# Mutating a minibinder against AlkB

A tryptophan, set in a loop near the target's N-terminus, is the most distinctive residue of the site examined here. The target is the bacterial alpha-ketoglutarate-dependent dioxygenase AlkB, and the binder has 67 residues. Every structure and binding outcome below is computed, not measured.

Target sequence: MSRVRRLHLSDGAWVDHRSHWLSGHQVLFRQLADGLDWRQASRRMYDRVVDVPRLIARVPDDDRAPPVIAAMATVLSHHYGRPLFQVSANWYRDGRDSVAPHGDRVPHRADTLIAIVSLGHPRRLILRPVRRRVSTAPTSHAFDLGLGDLLVMGGTCQETWEHGVPKAAAAGPRISVIFRQGLPD

Starting binder: MARRVLRFEVRSFRPDRRGKTTVRLVLEVDDGGGKFVIKFEVTEEELKELLKLFRRLRRKRKKRDKQ

Predicted complex (target, then binder):
Amino acid sequence: MSRVRRLHLSDGAWVDHRSHWLSGHQVLFRQLADGLDWRQASRRMYDRVVDVPRLIARVPDDDRAPPVIAAMATVLSHHYGRPLFQVSANWYRDGRDSVAPHGDRVPHRADTLIAIVSLGHPRRLILRPVRRRVSTAPTSHAFDLGLGDLLVMGGTCQETWEHGVPKAAAAGPRISVIFRQGLPD
Amino acid sequence: MARRVLRFEVRSFRPDRRGKTTVRLVLEVDDGGGKFVIKFEVTEEELKELLKLFRRLRRKRKKRDKQ
């Protein structure tokens, strides 16, 4: 219910964070867990093939997906002035699932905007500058995201910062629903 | 198919950091399997635009609103 207060980062990056933006997150979690086509990718790492430590799915843009997805996409698209109708999901089954620090760069787009709605058990998202040189000042930001929380990363954030979800010793399951613009043509 | 029940609640008018009045809205979606609530604040101008977009969402099972 509170207004979003924008956190301004270096180089024209920014983050909006709103706790408890979506009520009903437990029901949505169940609907997505049961209804999406979840896959686990593999990746060559050194001298072996390992599973990427999380499940991923596309979220359909029609009536096969819960209607609240389209409602969220519409509200977010209006608020941020961008069509955020490319929707995917990550499922972190427990604390061993993770995603390494990265930026969601899109060629020829300097201002990529990503909106994340997090369902289920809170997990920490770490946001840090892309490594260019050693710094003695604290530069990382941490957000505990779950329970229907909203995080939006904008400006140059996907170019100049990276974000990840580190492994945790104990964590319940979490699904993040990610709203993106389509690829440029 | 899911039903949608939409309710708008005006709680209070609050000045933002620039003194502009905002209206709190509650969007409820009921798909028969669950109830979902999104709460957010808008200006009057934003409310008008949001309602236009929402009507397009409600009618487009076969055709997406593109742009």

Each candidate is made from the incumbent, the best design so far, and compared with it. Mutations are always in the binder.

## Candidate 1

R4->N changes a loop and E46->T the helix. Neither old residue has assignable contacts, because the starting binder has no reliable placement on the target.

Predicted binding is essentially unchanged, and the start remains the incumbent. The placement is still uncertain.

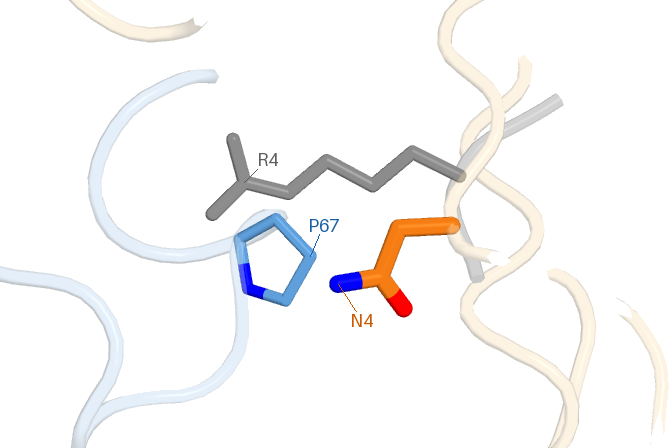
R4->N near target P67, with the binders superposed; old side chains are gray, new ones orange and target residues blue. Only one of the repeated predictions is pictured each time, with dashes for its possible hydrogen bonds; the text counts only contacts that most of the models share.

## Candidate 2

T22->K in a loop accompanies E46->L in the helix, again with no known contacts beforehand.

Predicted affinity is higher, and this becomes the incumbent. A definite pose appears, with L46 against target T74, V75 and H78, while K22 finds no consistent partner. Leucine plausibly covers this partly nonpolar patch better than glutamate or the smaller threonine, though its effect is not isolated.

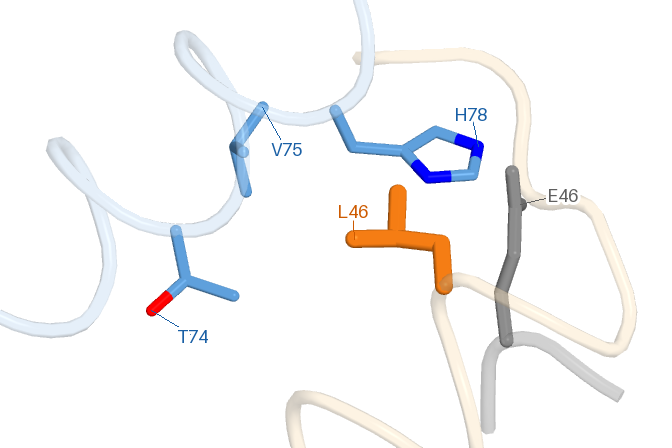
E46->L with target T74, V75 and H78, the binders superposed.

## Candidate 3

I38->V shortens a third-strand residue resting on target W21 and M72. In the helix, L53->K replaces a contact with target A70 and A71, and K60->F a glancing one with D61 and D62.

Predicted affinity decreases sharply, so the incumbent stays. The pose becomes unreliable. Trimming one nonpolar contact and charging another could each be responsible.

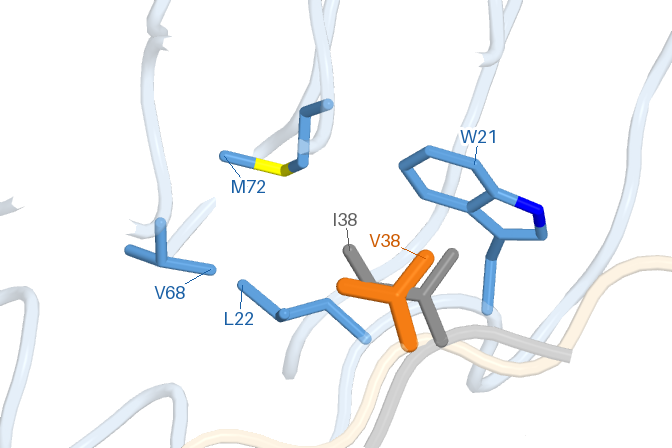
I38->V with target W21, L22, V68 and M72.

## Candidate 4

K22->Y changes a loop residue with no regular partner. L27->K alters the second strand where it meets target V68, and I38->S the third where it meets W21 and M72.

This candidate is predicted to bind far more weakly and is dropped. No dependable pose remains, probably because lysine and serine are poor partners for greasy surfaces.

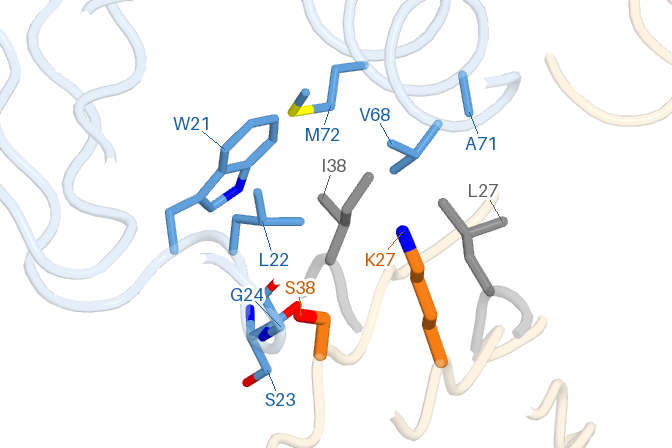
I38->S and L27->K, overlaid on the earlier pose, with target W21, L22, V68 and M72.

## Candidate 5

F36->W enlarges a third-strand ring lying against target L22, G24, V27, L28 and V68. In the helix, L53->S replaces the contact with target A70 and A71, and R64->H a salt bridge to D63.

Predicted binding is greatly reduced, and the incumbent stands. The binder cannot be placed with confidence. Crowding at 36, lost packing at 53 and the missing positive charge are all possible causes.

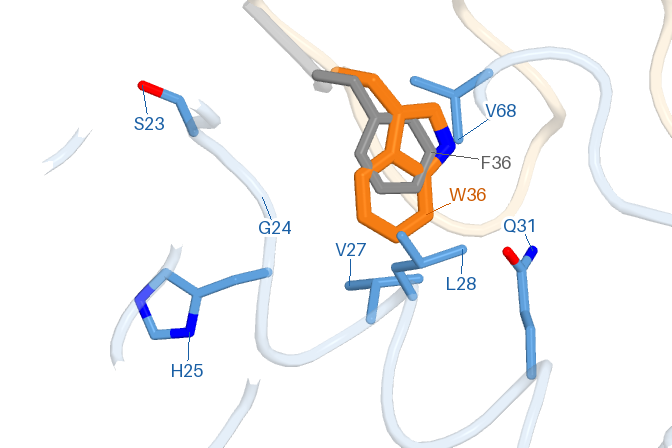
F36->W with target G24, V27, L28 and V68.

## Candidate 6

K39->E reverses a charge in the third strand, where lysine has backbone hydrogen bonds with target R18 and W21.

The mutation is predicted to improve binding and is carried forward. E39 keeps the bond to W21 and forms a salt bridge with R18, while binder G33 gains a backbone hydrogen bond to target Q31. Turning like charges into a complementary pair is the likely reason.

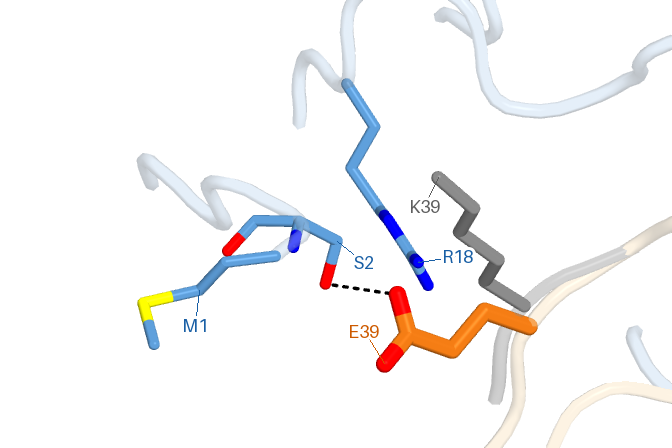
K39->E with target M1, S2 and R18.

## Candidate 7

E41->M changes a loop residue that only grazes target H79.

Predicted affinity is lower, so E41 stays. Methionine brushes target M1 and H79, and binder L50 picks up target V75. These contacts do not explain the loss.

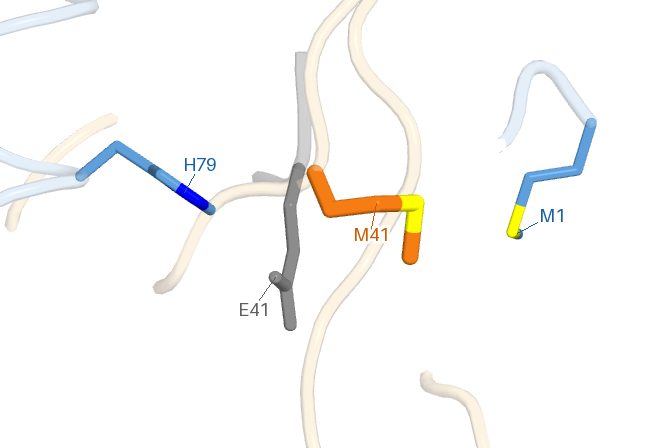
E41->M with target M1 and H79.

## Candidate 8

V37->A trims a third-strand residue that lies against target S23 and pairs with it backbone to backbone. K60->Q changes a helix residue in faint contact with target D63.

Predicted binding is about the same, and neither mutation is adopted. A37 loses the packing but keeps the hydrogen bond, which needs no particular side chain. Q60 rests on D63 and hydrogen-bonds to its backbone, and binder L57 also reaches D63, for no net benefit.

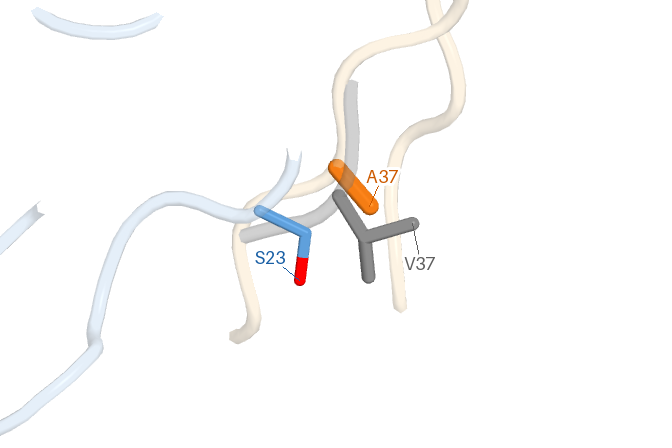
V37->A with target S23.

## Candidate 9

R64->K changes a helix residue that has no persistent contact in the current incumbent.

Predicted affinity hardly moves, and R64 is retained. Lysine keeps the charge and just skims target D63.

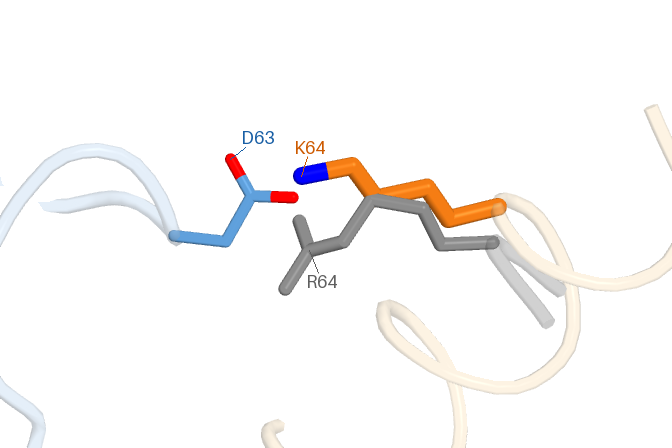
R64->K with target D63.

## Candidate 10

V37->A, at the strand contact with target S23, joins two loop mutations, V42->L and T43->D. V42 has no lasting contact, while T43 hydrogen-bonds to target H78.

The candidate is predicted to bind more tightly and becomes the incumbent. A37 keeps its backbone bond, L42 stays out of contact, and D43 both hydrogen-bonds to H78 and lies against it. Binder E45 also meets H78, and binder R24 hydrogen-bonds to S23. Acidic groups around the histidine may explain the gain, but no mutation is tested alone.

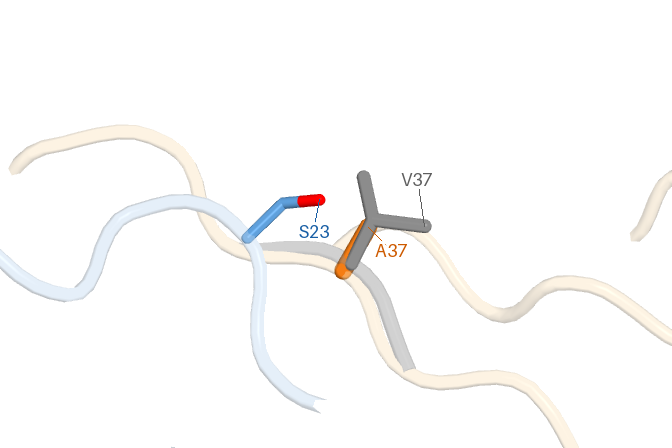
V37->A with target S23.

## Candidate 11

R14->P and V23->E alter loop residues with no stable target contacts. K60->Q changes the helix where it lightly touches target D62 and D63.

Predicted affinity increases, and all three are carried forward. P14 and E23 remain unengaged, while Q60 packs against both aspartates and hydrogen-bonds to the D63 backbone. Binder V29 now meets target V68, and binder D31 rests on P67 and hydrogen-bonds to Q31. The bonds from binder R24 and G33 disappear. Since Q60 brought no net gain in candidate 8, the loop mutations may help indirectly, by adjusting the pose.

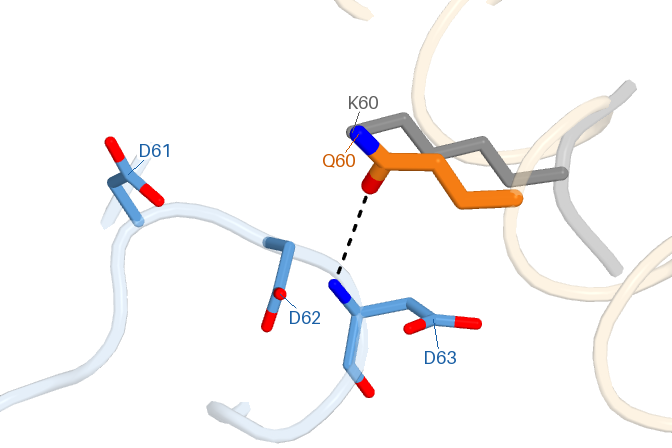
K60->Q with target D61, D62 and D63.

## Candidate 12

R3->P changes a loop residue without a regular partner. D31->V replaces the loop residue engaging target Q31 and P67, and E49->Q a helix residue grazing T74.

Together they are predicted to impair binding severely, and the incumbent holds. P3 and V31 make no consistent contact, and Q49 only brushes T74 and H78. Binder V29 loses target V68, R56 loses its hydrogen bond to the D61 backbone, and Q60 leaves D62. Binder L27, F36 and R64 gain some packing. Valine's inability to hydrogen-bond with Q31 is a plausible cause, though not an isolated one.

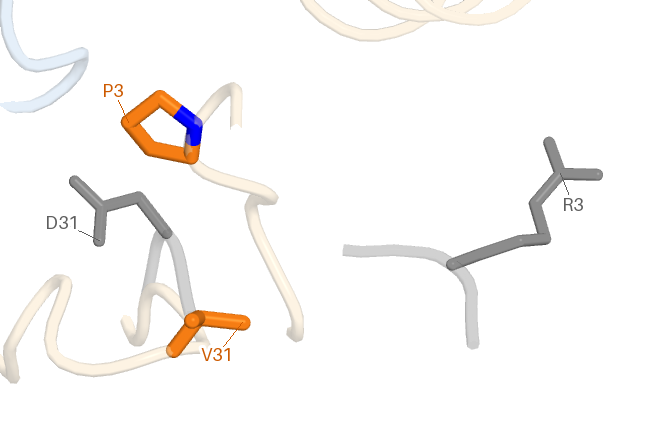
D31->V and R3->P, with the binders superposed and no target residue near enough to draw.

## Candidate 13

K66->A shortens a residue at the end of the helix with no sustained target contact.

Predicted binding is unchanged, so K66 stays. Alanine is equally uninvolved, suggesting that this position lies outside the interface.

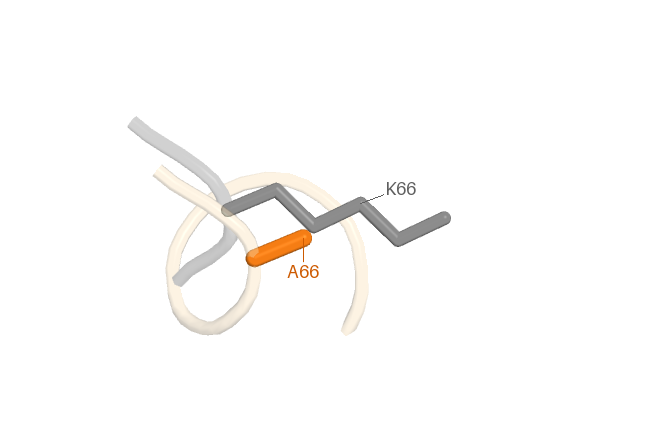
K66->A, with no target residue near enough to draw.

## Candidate 14

K35->R changes a third-strand residue that skims target S23 and G24.

The predicted affinity is similar, and the incumbent is kept. Arginine offers the same charge and the same faint contacts.

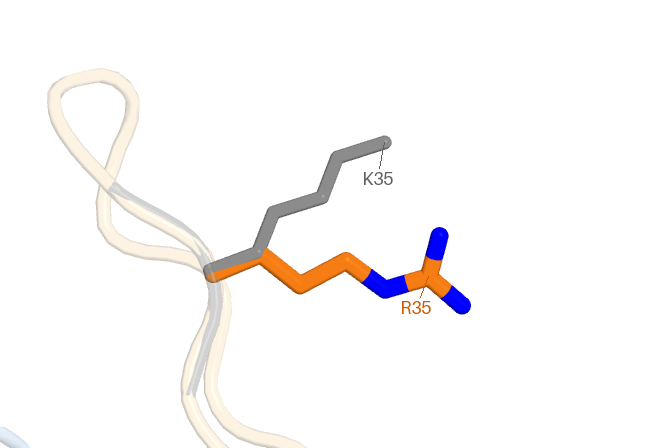
K35->R, with no target residue in drawing range.

## Candidate 15

V5->D adds a charge at a loop position with no reliable target contact.

No clear change in binding is predicted, and V5 remains. D5 has no partner either. Binder I38 gains target A71, and L46 and L50 gain V75, perhaps offsetting the loss of the R56 bond to D61 and the Q60 contact with D62.

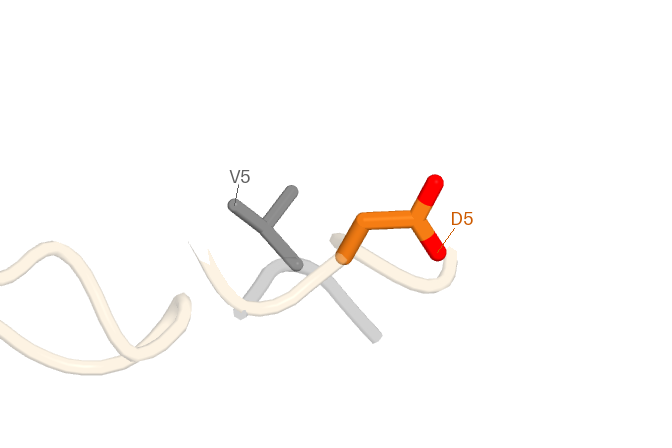
V5->D, with no target residue close enough to show.

## Candidate 16

F36->Y adds a hydroxyl to the strand residue covering target G24, V27, L28 and V68. In the helix, L46->K replaces the contact with target T74 and H78, and L53->F that with A70 and A71.

Predicted affinity is much lower, and the candidate is discarded. The pose is no longer trustworthy. A buried hydroxyl, a charge on a packing surface or excess bulk could each disrupt the fit.

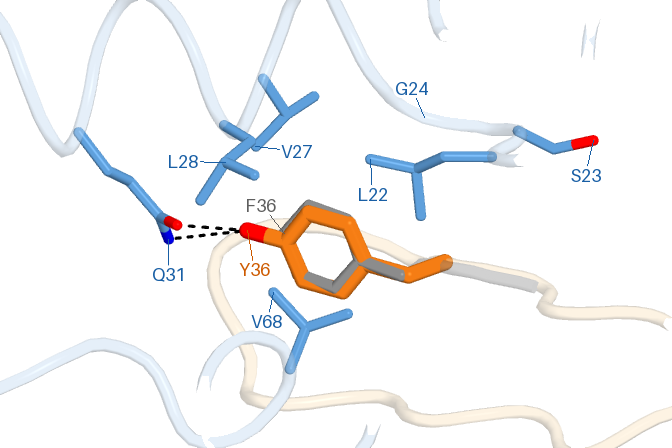
F36->Y with target G24, V27, L28 and V68.

## Candidate 17

R17->P changes a loop residue with no settled contact, alongside K35->R at the fringe of target S23 and G24.

Predicted binding stays level, and the incumbent is unchanged. P17 has no partner and R35 remains peripheral. Binder F8 gains target A71, to no evident advantage.

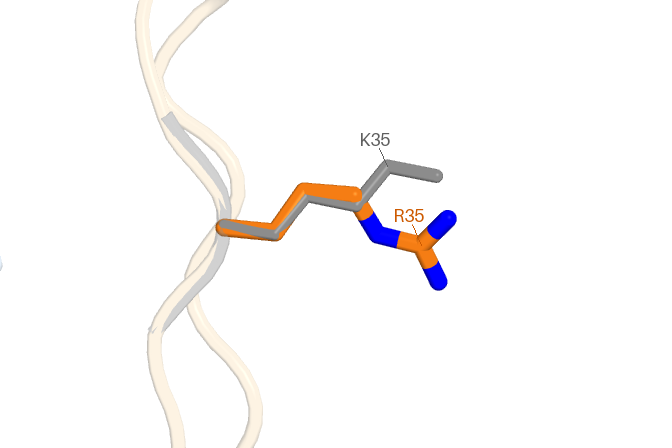
K35->R, with no target residue near enough to draw.

## The final design

Candidate 11 is the best overall. It has a confidently modelled interface and is predicted to bind far more tightly than the start. It carries R14->P, T22->K, V23->E, V37->A, K39->E, V42->L, T43->D, E46->L and K60->Q.

Final binder: MARRVLRFEVRSFPPDRRGKTKERLVLEVDDGGGKFAIEFELDEELLKELLKLFRRLRRQRKKRDKQ

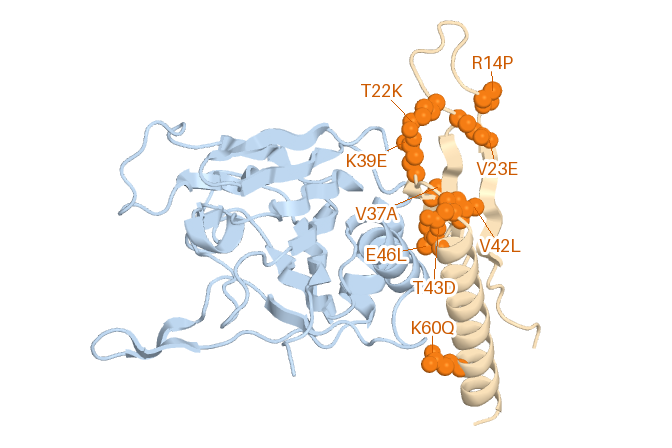
The final complex, with the target pale blue, the binder pale orange and side chains that differ from the start as orange spheres.

## What the predictions favor

The predictions favor a nonpolar core shared between the binder's third strand and helix. F36 covers target G24, V27, L28 and V68, and I38 covers W21, L22, M72 and V75. Leucines at 46, 50, 53 and 57 follow the target helix from H78 back to P67. Shrinking, enlarging or adding polarity at 36, 38, 46 or 53 is best avoided once this core forms, although those losses all come from combined mutations.

Around the core, the models favor specific polar partners. The clearest is glutamate rather than lysine at binder 39, facing target R18. Binder 41 prefers glutamate to methionine, and E41 ultimately hydrogen-bonds to the backbone of target S2. Less directly supported are D43 at target H78, D31 at Q31, and R56, Q60 and R64 along the acidic D61 to D63 loop.

Binder 37 pairs with target S23 through its backbone and accepts alanine, while positions 5, 17, 35 and 66 tolerate the substitutions tried. This target appears to want closely fitted nonpolar side chains at the center, with complementary charges and hydrogen bonds at the rim.